User: The target is Slr1614, a bacterial protein, and the binder is a nanobody.

Target sequence: MFLHITAVTYLHEYQIDVLFNNGRRGVVDLRCELNGKMFEPLRELPLFAQVAIDPELETVVWPNGADFAPEFLYYLAFRDDPALQEQFQRWGYCAAPVEPRQTERRAPKRQKKPSARRVPVA

Starting nanobody: QVQLVESGGALVQPGGSLRLSCAASGFTFSINFMRWYRQAPGKEREWVAGIFIGIGYTSYEDSVKGRFTISRDDARNTVYLQMNSLKPEDTAVYYCAKIEWRGGYVIPDYWGQGTQVTVSS

Predicted structure:
């Protein structure tokens, strides 16, 4: 089953609360992820706060067209969960099993287009 | 008053090409999110392609990638769908939609009346 995001709520600063289709809910801090042409405009908090669910892409989207893969947001939300480390390694998010780290996003065929490629959840 | 008017639908042979147009009015075109959808007989309406007008970023449903291209003409407030290598499976009524930001979701809230595309030998 592919991972989807079913709900999102803006919290404050660059944090969002995300509900996934597997029933898990987590807070994601995106402050360090807003780099490059597509994402730098989201550093403006009034724009960042307009995050919404796109039912067609089944993930979060902003009015400027930015989006993130559900798998990446899942990783950011739960990167310290020991039970998920093998899944994160399969997704290409290199995980240090005991120390949380900001890791490179290694999803196959990741692109800069608004739609992100999806990786199946085991 | 938001209005969307599709045109360009026709009967074509497999392998053929068509360009659909969606003339838009009643809103500030350059800051909007527009999508094409299609509905084949007896099926649910499905997303085909989308464009964020102001930045020109586009997205496509997998079955049309490489064959369809969404674009816009800001001077004419018009969104286009160039459809190449058409297949019988592309037969549908094609709709353009203006996407709205409502309640934490993006929703195709305004629709045109549609234009019929038929791919048949």
């Amino acid at each position: 089953m592919f991972l989807h995001i079913t709900a999102v709520t803006y919290l404050h600063e660059y944090q969002i609360d995300v509900l996934f289709n597997n029933g898990r809910r987590g807070v994601v801090d995106l402050r360090c992820e807003l780099n490059g042409k597509m994402f730098e405009p989201l550093r403006e908090l009034p724009l960042f706060a307009q995050v919404a669910i796109d039912p067609e892409l089944e993930t979060v989207v902003w009015p400027n067209g930015a989006d993130f893969a559900p798998e990446f947001l899942y990783y950011l939300a739960f990167r310290d969960d020991p039970a998920l480390q093998e899944q994160f390694q399969r997704w290409g998010y290199c995980a240090a099993p005991v120390e949380p780290r900001q890791t490179e996003r290694r999803a196959p065929k990741r692109q800069k287009k608004p739609s992100a490629r999806r990786v199946p959840v085991a | 008053q938001v209005q969307l008017v599709e045109s360009g639908g026709a009967l074509v042979q497999p392998g053929g090409s068509l360009r659909l147009s969606c003339a838009a009015s009643g809103f500030t075109f350059s800051i909007n999110f527009m999508r094409w959808y299609r509905q084949a007989p007896g099926k649910e309406r499905e997303w085909v392609a989308g464009i964020f007008i102001g930045i020109g970023y586009t997205s496509y449903e997998d079955s049309v990638k490489g064959r369809f291209t969404i674009s816009r003409d800001d001077a004419r407030n018009t969104v286009y769908l160039q459809m190449n290598s058409l297949k019988p499976e592309d037969t549908a009524v094609y709709y353009c939609a203006k996407i709205e930001w409502r309640g934490g979701y993006v929703i195709p809230d305004y629709w045109g009346q549609g234009t019929q595309v038929t791919v048949s030998s």

Where do they meet?

Advisor: The site spans target strand residues A52 to D54 and V61, with loop residues M38, P55 to L57 and W62 to G65. Numbering is sequential along each chain, not by an antibody scheme. None of these binders has been made or tested; all structures and outcomes are predictions.

User: Binder Y57, in CDR2, rests against target M38. Is predicted binding preserved, improved, or reduced following Y57I?

Advisor: Improved, making this mutant the running best. I57 still touches M38, and a compact aliphatic side chain may fit the methionine better.

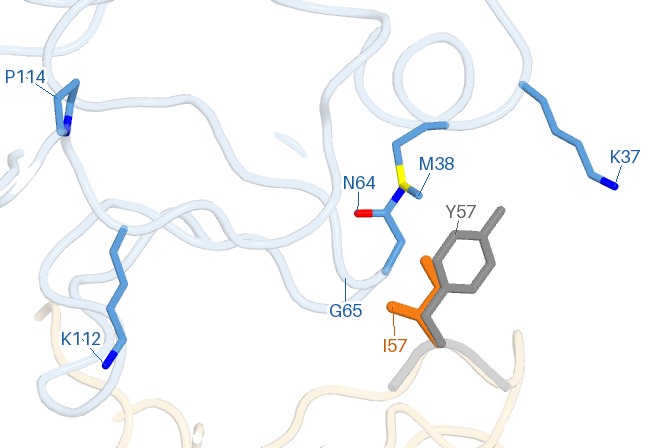
Y57I near target M38, N64 and G65, with the old side chain gray, the new one orange and target residues blue. Only one of the repeated predictions is pictured each time, with dashes for its possible hydrogen bonds; only those that persist from model to model count as bonds in the text.

User: Binder W101, in CDR3, hydrogen-bonds to target Q50's backbone and touches W62 and P63. Up, down, or flat: where does W101F send predicted binding?

Advisor: Down, with no reliable pose. Phenylalanine is smaller and lacks the indole NH, so lost packing or hydrogen bonding could be responsible.

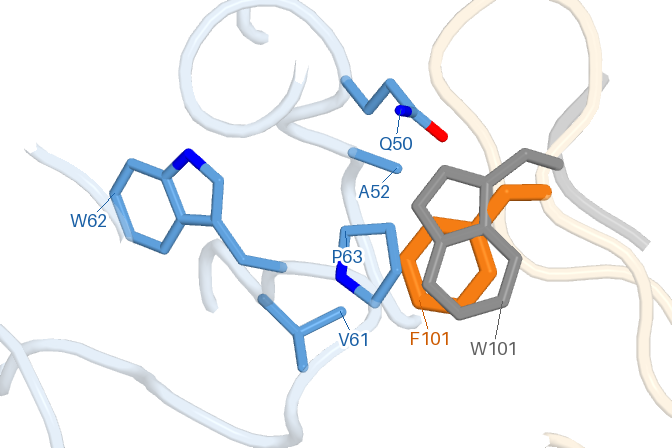
W101F beside target Q50, W62 and P63.

User: Next, F52Y accompanies W101F. Binder F52, in CDR2, lies against target V61 and P63 to G65. I need predicted binding at least as good as the running best's. Does this clear that bar?

Advisor: No, it falls short, and its placement is uncertain. W101F already does poorly alone, so the added hydroxyl's effect is unclear.

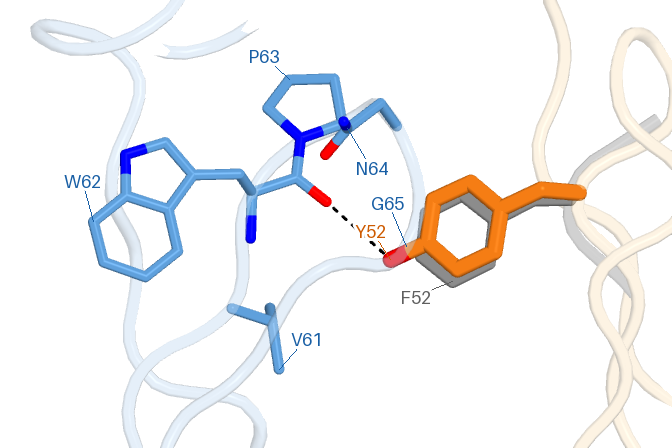
F52Y beside target V61 to G65.

User: Binder V106, in CDR3, pairs backbones with target I53 and touches D54. Is the binder with F52K and V106N predicted to be weaker or stronger?

Advisor: Much weaker, with no dependable pose. Both substitutions make hydrophobic contact residues polar, and either could disrupt packing.

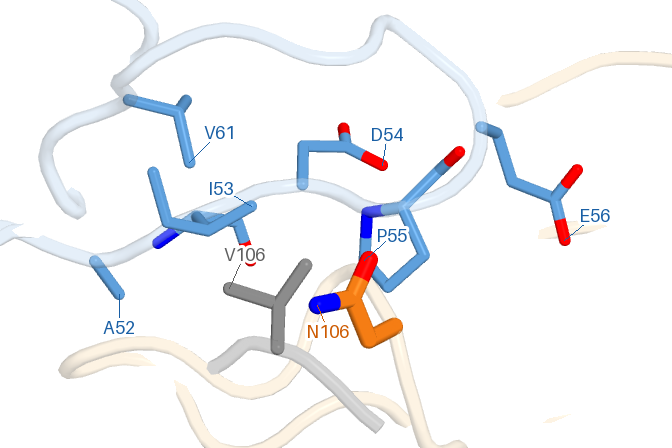
V106N laid onto the earlier pose, near target I53, D54 and V61.

User: Binder Y105, in CDR3, hydrogen-bonds to target T6's backbone and touches I53. Do F52V and Y105A together preserve, improve, or reduce predicted binding?

Advisor: They reduce it sharply, leaving the pose unresolved. Removing two aromatic rings probably costs contact surface.

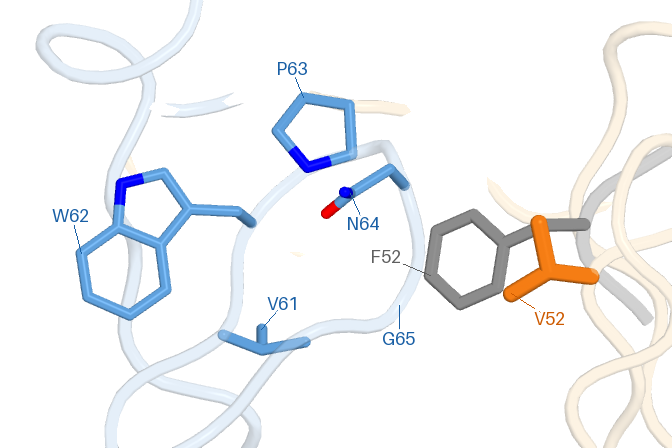
F52V near target V61 to G65.

User: Binder R35, in CDR1, forms a salt bridge with target D54 and touches E56. With R35K and F52V, is predicted binding up, down, or flat?

Advisor: Down, with no clear placement. Lysine keeps the charge, so the missing ring is the likelier cause, though neither substitution is isolated.

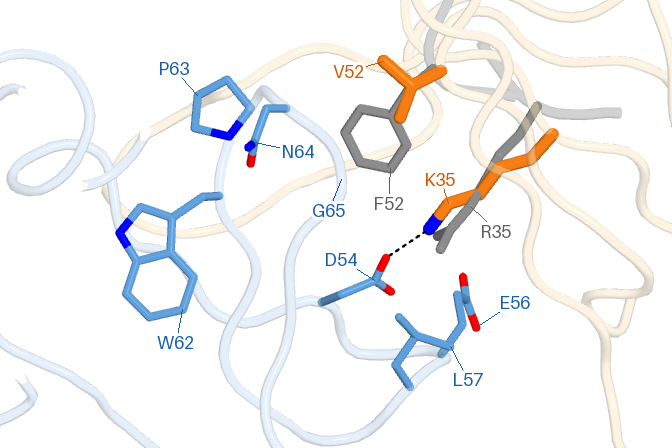
R35K and F52V with target D54, E56 and P63 to G65.

User: Binder I55, in CDR2, touches target N64, while binder G104, in CDR3, pairs backbones with target I53. Is the mutant with I55T and G104M expected to at least match the running best?

Advisor: No, it falls far short, and no trustworthy pose emerges. A side chain at 104 might disturb the backbone pairing, but the two effects cannot be separated here.

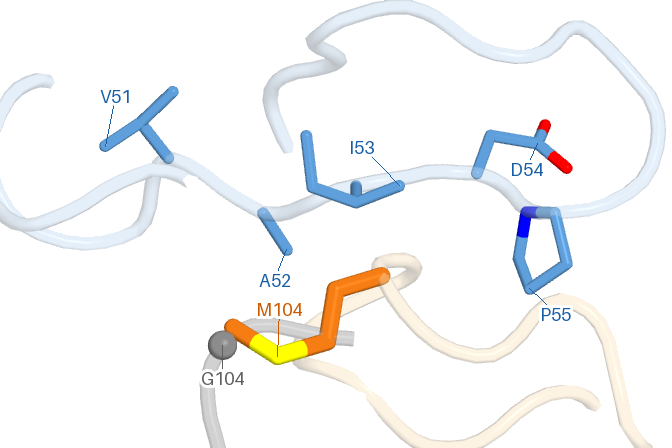
G104M laid onto the earlier pose, beside target V51 to P55.

User: F52S alone replaces the binder ring lying on target V61 and P63 to G65. Weaker or stronger in the prediction?

Advisor: Much weaker, without a settled pose. Small, polar serine presumably cannot cover that loop as phenylalanine does.

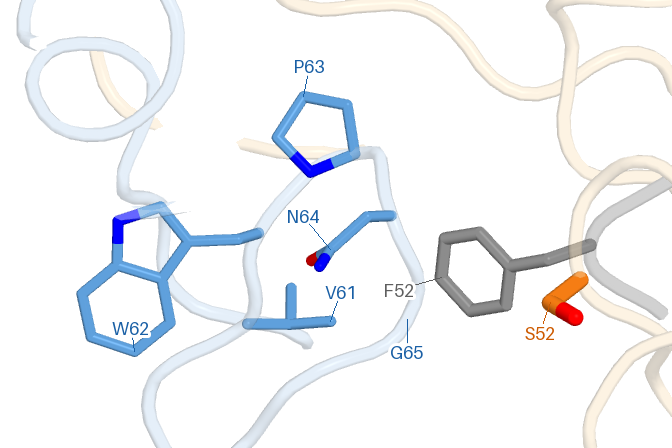
F52S laid onto the earlier pose, beside target V61 to G65.

User: Binder F33, in CDR1, grazes target D54, and binder I57 touches target M38. Is predicted binding preserved, improved, or reduced following F33D and I57Y?

Advisor: Greatly reduced, with placement uncertain. I57Y undoes a favorable substitution, and D33 may be repelled by target D54. The running best still carries only Y57I.

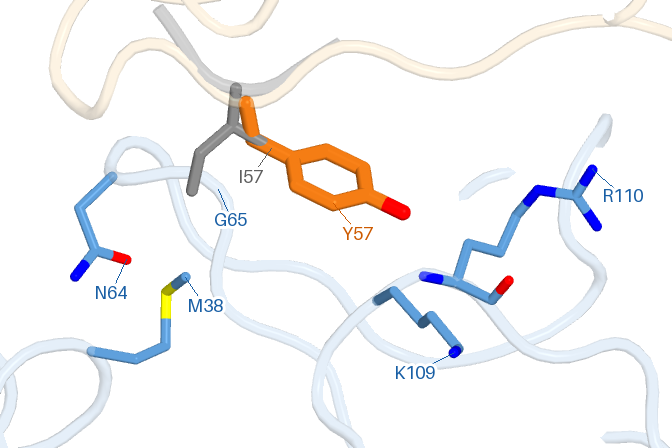
I57Y laid onto the earlier pose, near target M38, N64 and G65.

User: Now R35K, facing target D54 and E56, comes with Y105I, where tyrosine contacts target T6 and I53. Is predicted binding up, down, or flat?

Advisor: Far up, and both substitutions join the running best. K35 keeps the salt bridge and the E56 contact, while I105 switches to target P55. Binder F52 loses contact with V61 and N64. Isoleucine may suit the nonpolar proline ring, but the gain belongs to the pair.

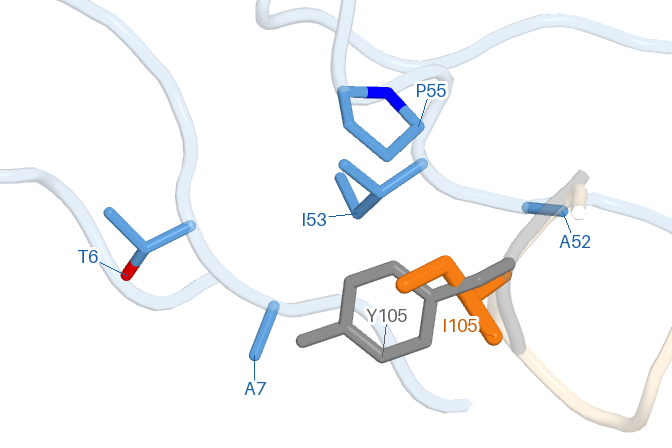
Y105I among target T6, I53 and P55.

User: Binder F52 now touches target P63 and G65, and binder V106 still meets I53 and D54. Is the mutant with F52V and V106L predicted to clear the new bar?

Advisor: No, it falls far short and lacks a reliable pose. Lost ring packing, crowding by leucine, or both could explain it.

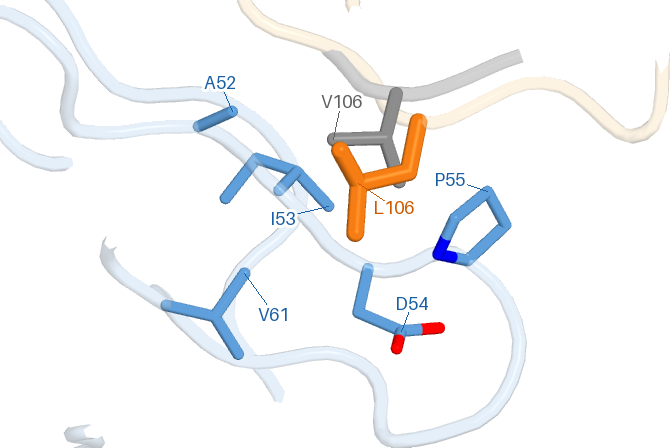
V106L near target I53, D54 and V61.

User: F52T alone replaces the ring on target P63 and G65. Is modelled binding weaker or stronger?

Advisor: Much weaker, with the pose unresolved. Like serine, threonine is probably too short and polar for this surface.

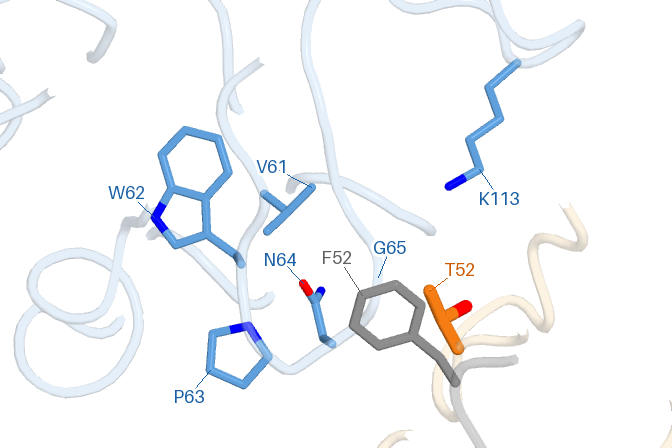
F52T laid onto the earlier pose, beside target V61 to G65.

User: Binder W101 now lies against target A52, V61, W62 and P63. Do F52S and W101L together preserve, improve, or reduce predicted binding?

Advisor: They reduce it greatly, leaving no convincing placement. Both aromatics around target P63 are gone, though F52S alone is damaging enough to obscure leucine's effect.

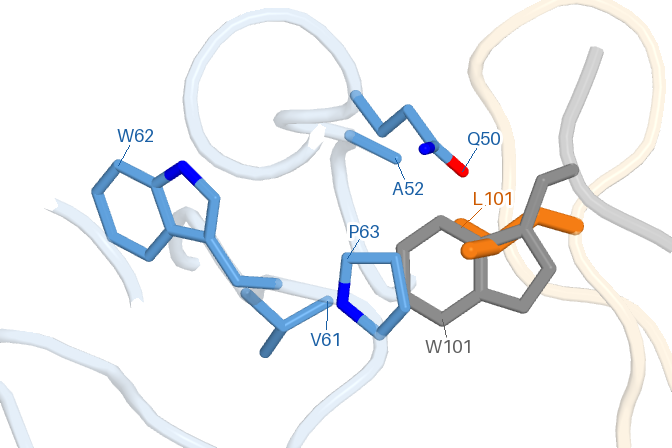
W101L beside target A52 and V61 to P63.

User: V106Y enlarges the binder residue that pairs with target I53 and touches D54. Is predicted binding up, down, or flat?

Advisor: Far down. Y106 keeps the backbone bond and reaches target A52 and V61, but binder W101 loses W62 and P63. Binder F52 and I55 gain contacts with V61 and N64, respectively. The tyrosine probably crowds W101, costing more than the new contacts repay.

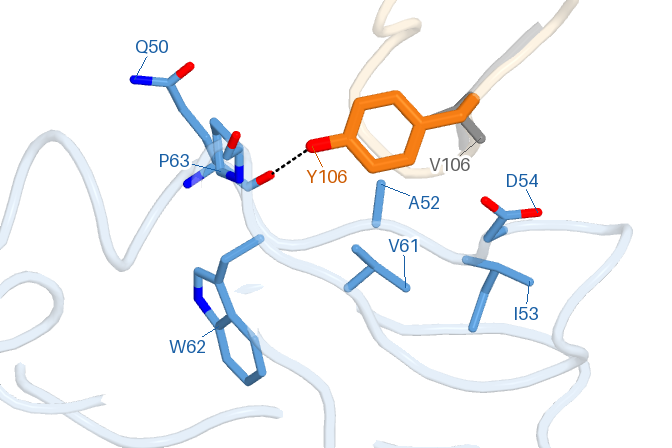
V106Y among target A52, I53 and V61 to P63.

User: Binder F33 only brushes target D54, as binder I55 does M38 and N64. Is the mutant with F33Y and I55T expected to match the running best?

Advisor: Yes, and it surpasses it, so both substitutions stay. Y33 hydrogen-bonds to D54, T55 nestles against N64 and hydrogen-bonds to its backbone, and binder F52 regains N64. Each new hydroxyl plausibly turns a glancing contact into a useful one, though their shares are unknown.

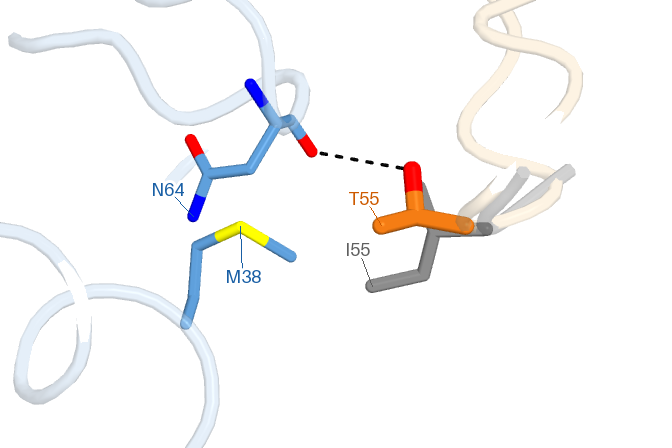
I55T beside target M38 and N64.

User: F52T and T55P change the binder residues covering target P63 to G65 and bonding to N64. Weaker or stronger in the prediction?

Advisor: Much weaker. The pose shifts, T52 touches only G65, and binder P55, lacking a hydrogen-bond donor, makes no consistent contact. Binder I53 picks up target P63 and N64, and binder W101 reaches Q50, apparently without compensating.

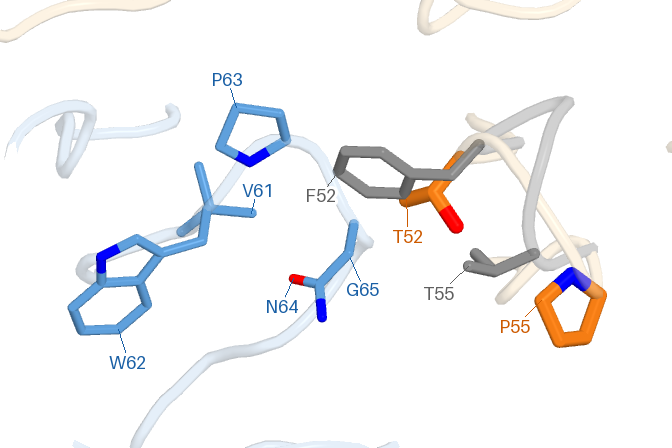
F52T and T55P beside target V61 to G65.

User: Binder K35 bridges to target D54 and touches E56. Is predicted binding preserved, improved, or reduced following K35Y and F52S?

Advisor: Greatly reduced, with no dependable pose. Losing the positive charge beside two acidic residues may compound the loss of the ring.

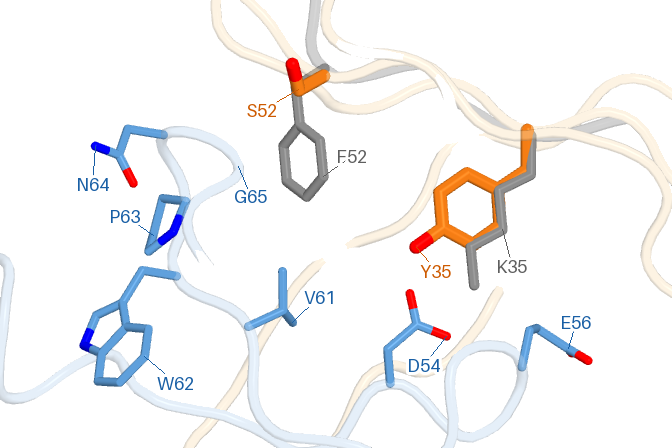
K35Y and F52S laid onto the earlier pose, with target D54, E56 and P63 to G65.

User: F52M and G104Y alter the ring on target P63 to G65 and the glycine paired with target I53. Is predicted binding up, down, or flat?

Advisor: Far down. Y104 keeps the backbone bond, but the pose shifts, M52 touches only G65, and binder T55 loses target N64. Flexible methionine may replace a flat ring poorly, and bulk at 104 may add to the shift.

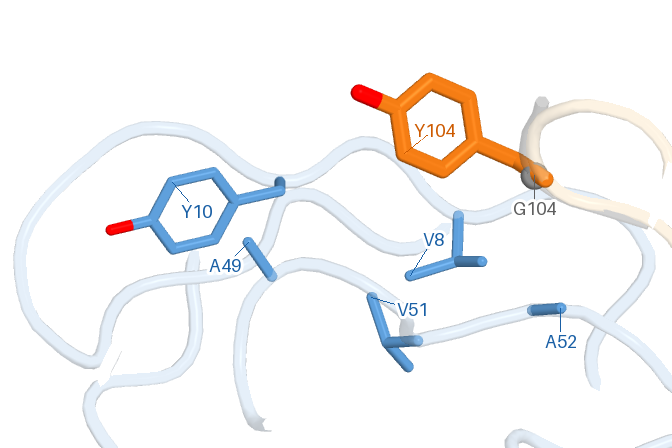
G104Y near target V8, Y10, V51 and A52.

User: Which design ranks best overall?

Advisor: The one carrying F33Y, R35K, I55T, Y57I and Y105I, which has a confident modelled interface and is predicted to bind far better than the start.

Its sequence: QVQLVESGGALVQPGGSLRLSCAASGFTFSINYMKWYRQAPGKEREWVAGIFIGTGITSYEDSVKGRFTISRDDARNTVYLQMNSLKPEDTAVYYCAKIEWRGGIVIPDYWGQGTQVTVSS

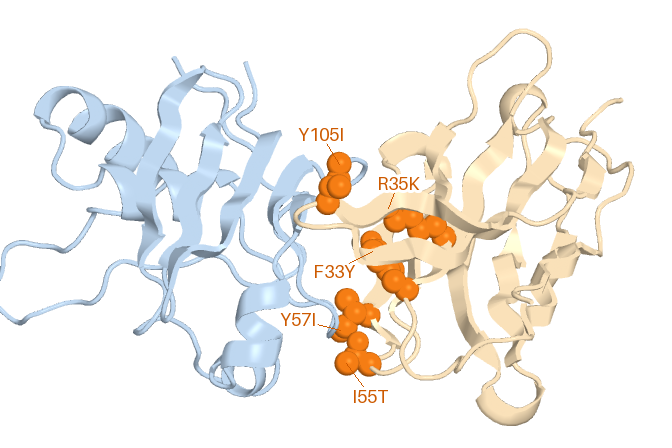
The whole complex, target pale blue and binder pale orange, with side chains that differ from the start as orange spheres.

User: What does this target want from a binder?

Advisor: The predictions favor two binder aromatics around target P63: phenylalanine at 52 and tryptophan at 101. Every mutant replacing either ranks lower, although only F52S, F52T and W101F appear alone.

Along target I53, they favor backbone pairing through binder G104 and a compact V106, with I105 resting on target P55. At the acidic D54 and E56, they favor a positive side chain at binder 35 and a hydrogen-bonding tyrosine at 33. Binder framework residues Y37 and W47 also contact E56 but are never varied. In CDR2, they favor a small hydroxyl-bearing residue at 55 for target N64 and isoleucine at 57 for M38. The preferences for Y33, K35, T55 and I105 rest on paired substitutions.

The predictions argue against shrinking the two aromatics or adding a large ring at binder 106. Less directly, they also disfavor bulk at 104, an acid at 33 and loss of the charge at 35.